# Editing a helical minibinder against a DUF2316 family protein

The surface covered by this binder is formed mainly by two loops of its target, a DUF2316 family protein from Lactobacillaceae. Both loops display aromatic and aliphatic side chains, and the 81-residue minibinder was modelled with its first and third helices lying against them. Nothing here was measured in a lab: every structure was predicted, and every outcome was calculated from those predictions.

Target sequence: MSLNPTERVNTIRELNENFQLLDWPVEKVAEALQTSPKHLEDVLQLKTAFIEEPWILKNFLEKQLLVEGKKPVAFSKLTGDPSQYWFLNQSRIEAGRLAK

Starting binder: NLATREEVLRVMQTVFALLVAVADAPNDAEFFRYAAQAERAFDHARYVVRNSTISDEDREAALDVLRFSRKALRGLVRERQ

Predicted complex (target, then binder):
Amino acid sequence: MSLNPTERVNTIRELNENFQLLDWPVEKVAEALQTSPKHLEDVLQLKTAFIEEPWILKNFLEKQLLVEGKKPVAFSKLTGDPSQYWFLNQSRIEAGRLAK
Amino acid sequence: NLATREEVLRVMQTVFALLVAVADAPNDAEFFRYAAQAERAFDHARYVVRNSTISDEDREAALDVLRFSRKALRGLVRERQ
Repeated sequence: MSLNPTERVNTIRELNENFQLLDWPVEKVAEALQTSPKHLEDVLQLKTAFIEEPWILKNFLEKQLLVEGKKPVAFSKLTGDPSQYWFLNQSRIEAGRLAK
Repeated sequence: NLATREEVLRVMQTVFALLVAVADAPNDAEFFRYAAQAERAFDHARYVVRNSTISDEDREAALDVLRFSRKALRGLVRERQ
């Protein structure tokens, strides 16, 4: 679950590559995830206290890219299903929302 | 007695609620106040998770989550100071 420094750098790159590939204004993505542009930018840099947020962002980006007929850049981490961890905030994972 | 799964869930939810309060804080005074509460909640949650009936796999994962979130909180506190 924890990322070493190399895994962290790769995950940040992969999140940002998918974000750039989607090519939405940051405000539009933030609105869709019910968060602020500032917090979205923080999650893109893994600057979040909520371990589920990178997964939520990854799932959103992949889904929207596929809806638009674009091929997502593969993630080396953030695999698996966070819903299997009952002690996480399951209502947020299910809603697909980021913090504000 | 060892903490139940439900007690682990409650302490984890308390930590997460305090992290939301930190994120939503309207000013520095509230930010640092909620951050201090979160630190105490992290200590309590760690104790409860370590002294619980949950599986070894779930315990290790919950402790990893607590470590991740606590490190992130401390980074936010440093940045704000």

At one target loop, Ala49, Phe50 and Ile51 met binder residues Leu19, Val20, Val65, Phe68, Ser69 and Ala72. At the other, Tyr85, Trp86, Phe87 and Leu88 faced a binder patch that included Met12, Phe16, Ile54, Asp58, Ala61 and Ala62. Each variant was made from, and compared with, the best design so far, called the template.

## 1. L19F

The calculation disfavored L19F. Leu19, on binder helix 1, had rested against target Ala49 and Phe50, whereas the phenylalanine variant could not be placed reliably on the target. A broad, rigid ring may fit this spot poorly.

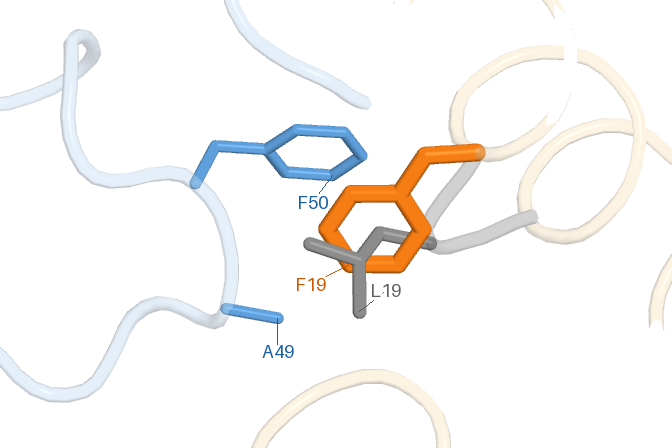
L19F beside target Ala49 and Phe50, with the old side chain in gray, the new one in orange and target residues in blue. In every panel, a dashed line is a polar contact in that particular model; some don't hold up in repeat predictions, and the text doesn't count them.

## 2. F16L

F16L made no appreciable difference and was not kept. Leucine preserved the contact that binder Phe16 had made with target Leu88, and binder Gln13 gained a hydrogen bond to the backbone of target Phe87. An aromatic ring appeared dispensable here.

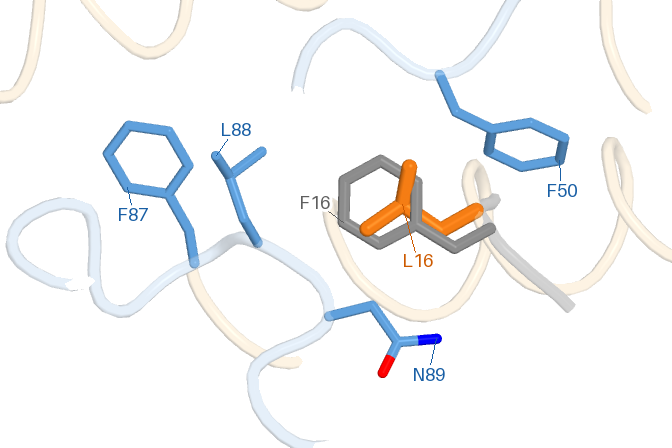
F16L with target Phe50, Phe87, Leu88 and Asn89.

## 3. F68V

The calculation was indifferent to F68V, so the template stood. On helix 3, valine retained phenylalanine's contact with target Ile51 and also touched target Ser2, whose backbone gained a hydrogen bond with binder Asp64. Additional contacts did not amount to a better design.

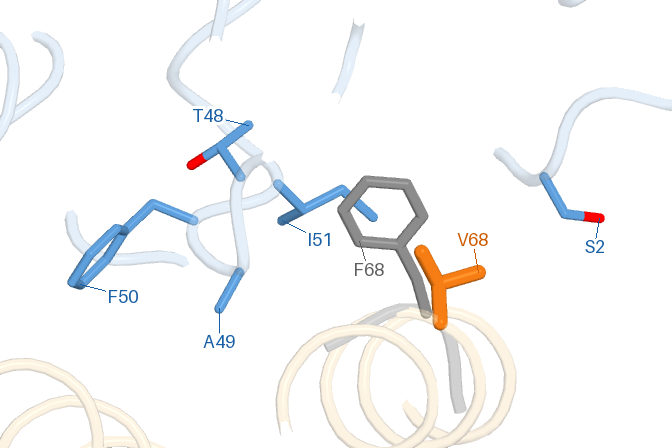
F68V with target Ser2 and the stretch from Thr48 to Ile51.

## 4. I54R

I54R was disfavored. From a binder loop, Ile54 had leaned on target Trp86, and with arginine there the binding mode became uncertain. Arginine can stack on tryptophan, but a compact hydrocarbon side chain probably suited this geometry better than a long, charged one.

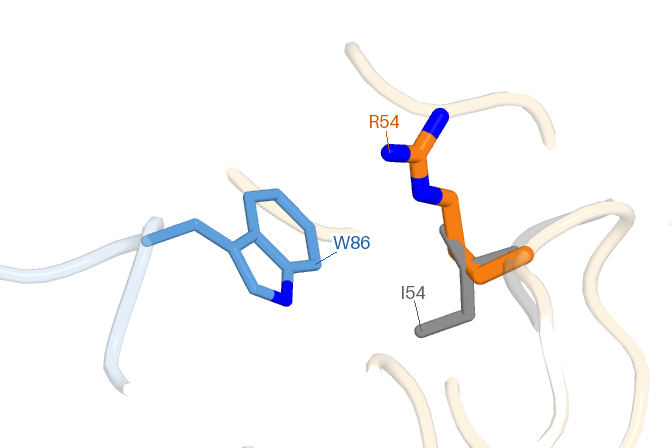
I54R next to target Trp86.

## 5. A62L

A62L came out level with the template and was set aside. Binder Ala62 had touched target Phe87, and leucine reached Trp86 as well. Elsewhere, binder Phe68 picked up target Arg8 and Leu46, but binder Met12 lost target Phe87, and binder Phe16 and Val65 lost target Leu88. The gains and losses may have cancelled.

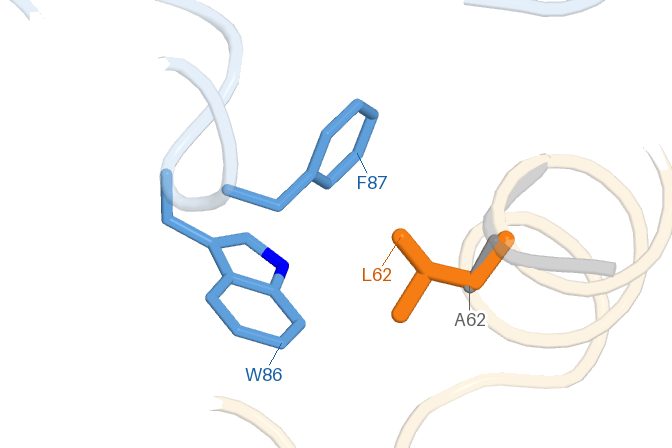
A62L with target Trp86 and Phe87, the old binder superimposed on the new pose.

## 6. A61V

Neither favored nor disfavored, A61V left the template unchanged. Valine met target Tyr85 and Phe87 just as alanine had, while binder Asp58 added a contact with Phe87. There seemed to be room for a slightly larger side chain, but no reward for filling it.

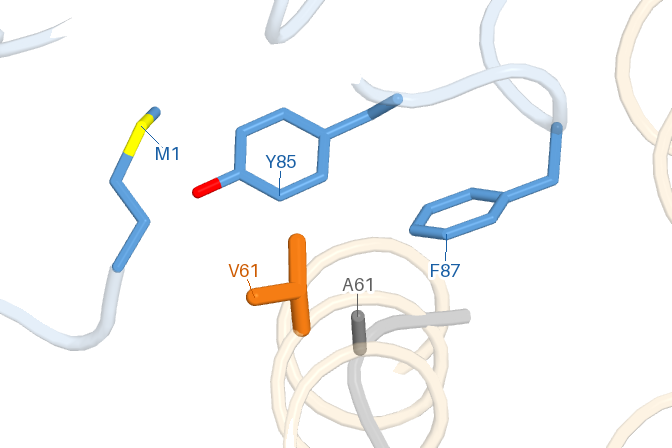
A61V among target Met1, Tyr85 and Phe87.

## 7. L19K

L19K was strongly disfavored by the calculation. Where leucine had covered target Ala49 and Phe50, lysine yielded no dependable model of the complex. A likely reason is the cost of pulling a charged group out of water and pressing it against a nonpolar patch.

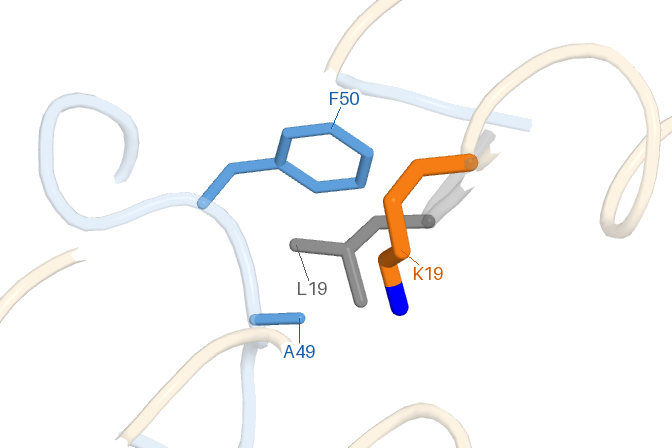
L19K facing target Ala49 and Phe50.

## 8. M12V

M12V, on helix 1, was disfavored. Both methionine and valine touched target Phe87, so the contacts alone did not explain the result. Valine is shorter and less comfortable in a helix, and either property could have mattered.

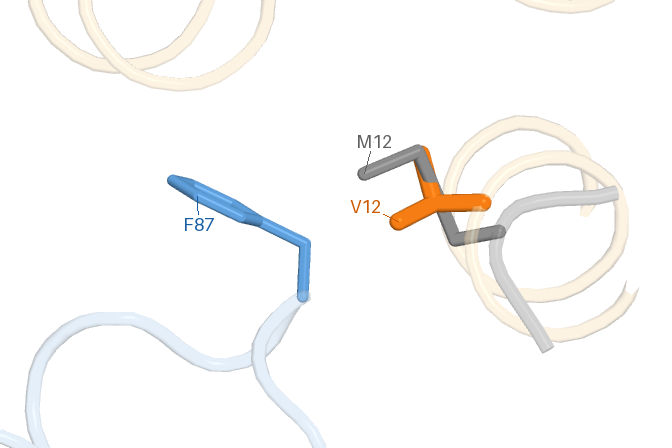
M12V beside target Phe87.

## 9. D24R

Reversing a charge with D24R had essentially no effect, and the starting design remained the template. Binder Asp24 had only grazed target Lys100, and arginine found no consistent partner. The position probably lay too far toward the rim for its charge to count.

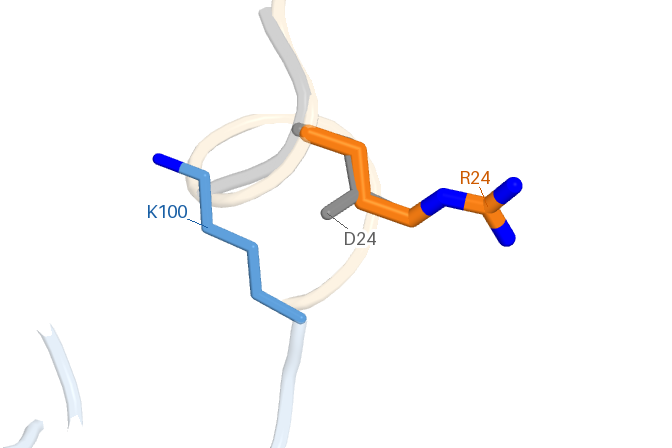
D24R near target Lys100.

## 10. D64A

The calculation favored D64A, which became the new template. Asp64, on helix 3, had merely brushed target Met1 and Ser2. Alanine settled against Met1, and binder Leu9 gained a contact with target Phe87. Trading a carboxylate that lacked a firm partner for a small, helix-friendly side chain plausibly eased the fit against the target's N-terminus.

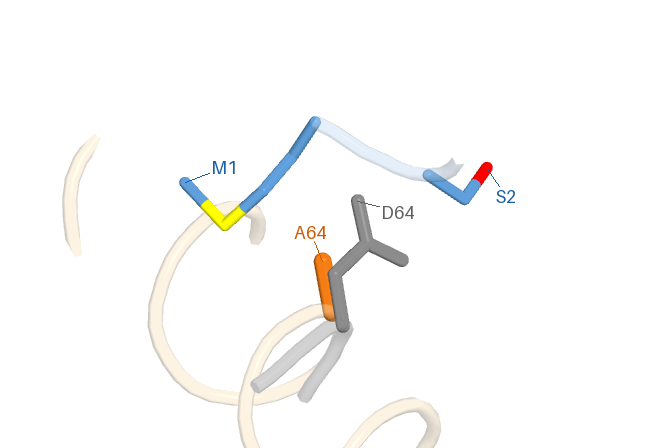
D64A with target Met1 and Ser2.

## 11. S69V

S69V was heavily disfavored relative to the D64A template. Binder Ser69 had formed a hydrogen bond to the backbone of target Ala49, and with valine the prediction gave no trustworthy arrangement. Valine has no hydroxyl and takes more space, so it may have both crowded that backbone and deprived it of a partner.

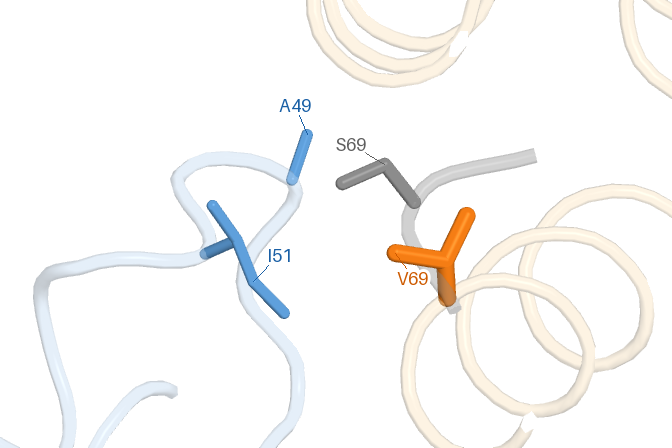
S69V beside target Ala49 and Ile51.

## 12. F16V

F16V was disfavored by a wide margin. Phenylalanine had reached target Leu88, but valine only skimmed target Phe50, and binder Leu9 lost its contact with target Phe87. Since leucine had been tolerated, the missing ring was an unlikely cause. More probably, the short, β-branched valine had no way to engage the loop around Leu88.

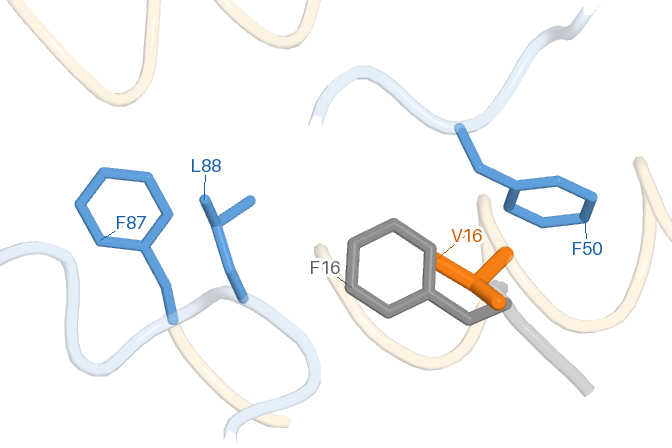
F16V with target Phe50, Phe87 and Leu88.

## 13. A23H

A23H was favored and joined D64A in the template. Binder Ala23 had made no lasting contact, whereas histidine lay against target His39, Phe50, Ala99 and Lys100. Binder Phe16 also gained target Asn89, although binder Ala64 lost target Met1 and binder Val65 lost target Phe87. The benefit likely came from extending the interface along helix 1 with a flat, polar ring suited to a mix of aromatic and polar neighbors.

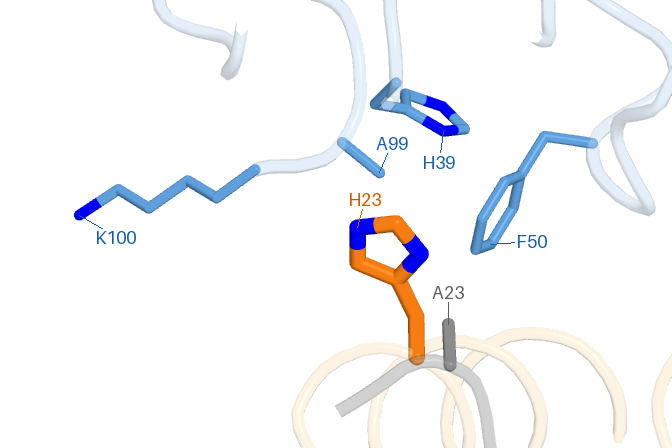
A23H among target His39, Phe50, Ala99 and Lys100.

## 14. L19F

Made on the D64A/A23H template, L19F was strongly disfavored. This time phenylalanine was modelled against target Ala49 and Phe50, the same partners that leucine had, so the contacts offered no explanation. Taken together, the variants at this position suggested a need for leucine's shape as well as its nonpolar character.

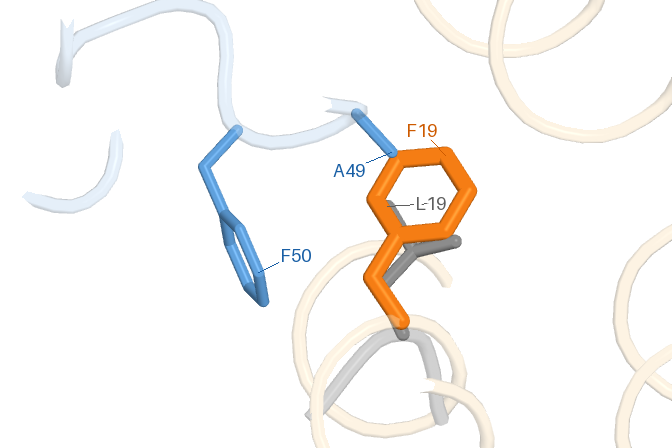
L19F against target Ala49 and Phe50.

## 15. S69I

The calculation sharply disfavored S69I. Serine's hydrogen bond to the backbone of target Ala49 disappeared, isoleucine made no stable contact in its place, and binder His23 lost target His39. As with valine, added hydrophobic bulk seemed a poor substitute for a small, well-placed hydroxyl.

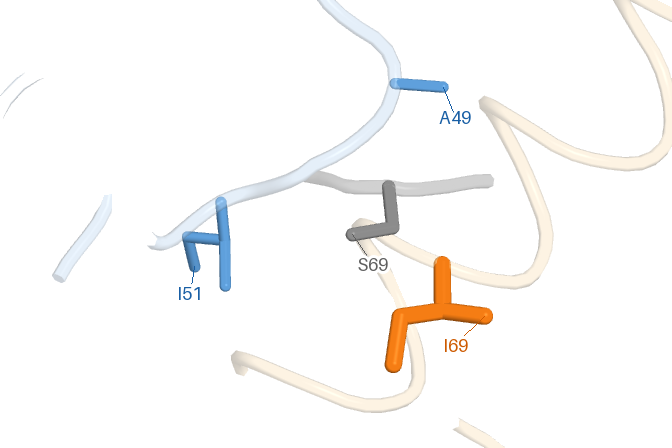
S69I near target Ala49 and Ile51.

## 16. A62F

A62F was disfavored. Alanine had sat against target Phe87, but the binder now adopted a different pose, with Phe62 on target Ala49 and Phe50. This site had accommodated leucine with some reshuffling of contacts, and the aromatic ring may have exceeded the space available.

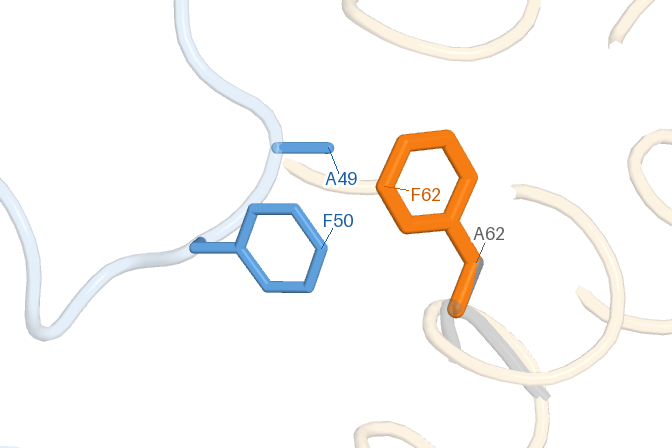
A62F with target Ala49 and Phe50, the old binder overlaid on the new pose.

## 17. F16D

F16D was favored by the calculation and was kept. Phenylalanine had rested on target Leu88 and Asn89. Aspartate instead formed a hydrogen bond to Asn89 and a salt bridge with target Arg92, while binder Ala64 gained target Ser2.

These interactions apparently outweighed the like charges that came close together, binder Asp16 with target Glu52 and binder Lys71 with target Arg8. Aspartate is short, as valine is, but its carboxylate could engage the polar residues just beyond Leu88.

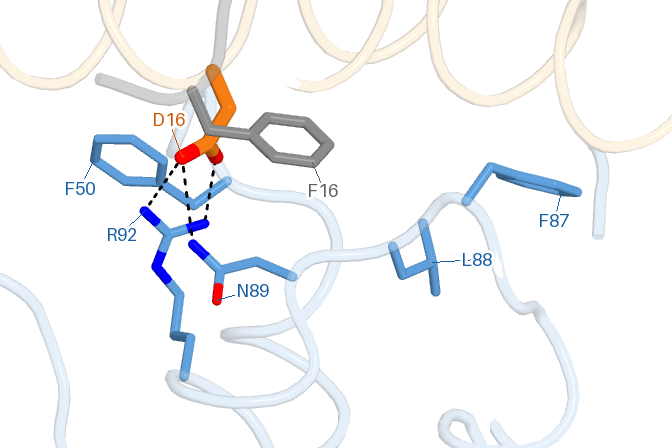
F16D with target Phe50, Phe87, Leu88, Asn89 and Arg92.

## The final design

The best design was F16D/A23H/D64A, which the calculation strongly favored over the start. Its interface was predicted with confidence, though whether it really binds is unknown.

Final binder: NLATREEVLRVMQTVDALLVAVHDAPNDAEFFRYAAQAERAFDHARYVVRNSTISDEDREAALAVLRFSRKALRGLVRERQ

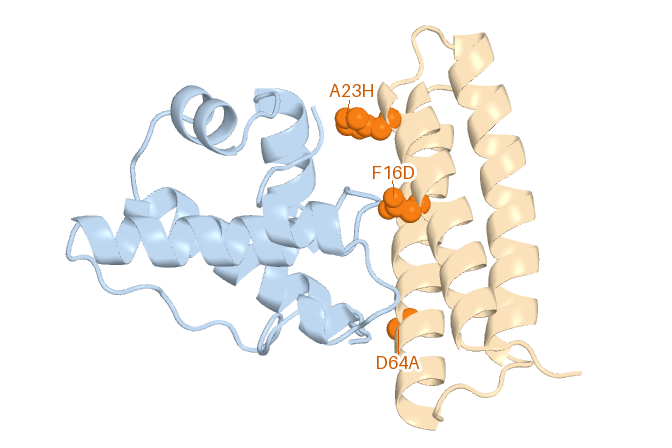
The whole final complex, with the target in pale blue, the binder in pale orange and the F16D/A23H/D64A side chains as orange spheres.

## What this target wants from a binder

The predictions favored nonpolar cover for both target loops. Binder Leu19 served target Ala49 and Phe50, binder Met12 served target Phe87, and binder Ile54 served target Trp86. Every replacement tried at these positions was disfavored, whether it added charge or changed shape.

They also favored specific polar partners: serine at binder position 69 for the backbone of target Ala49, and aspartate at 16 for target Asn89 and Arg92. Phenylalanine or leucine against target Leu88 was a workable alternative at 16. At the edges, the preferred residues were histidine at 23, which in the final model also hydrogen-bonded to the backbone of target Lys100, and a small, uncharged alanine at 64.

Binder positions 24, 61 and 68 each tolerated the one substitution tried. The choices to avoid, according to the predictions, were lysine or phenylalanine at 19, arginine at 54, phenylalanine at 62, valine at 12 or 16, and a branched hydrophobic side chain in place of Ser69.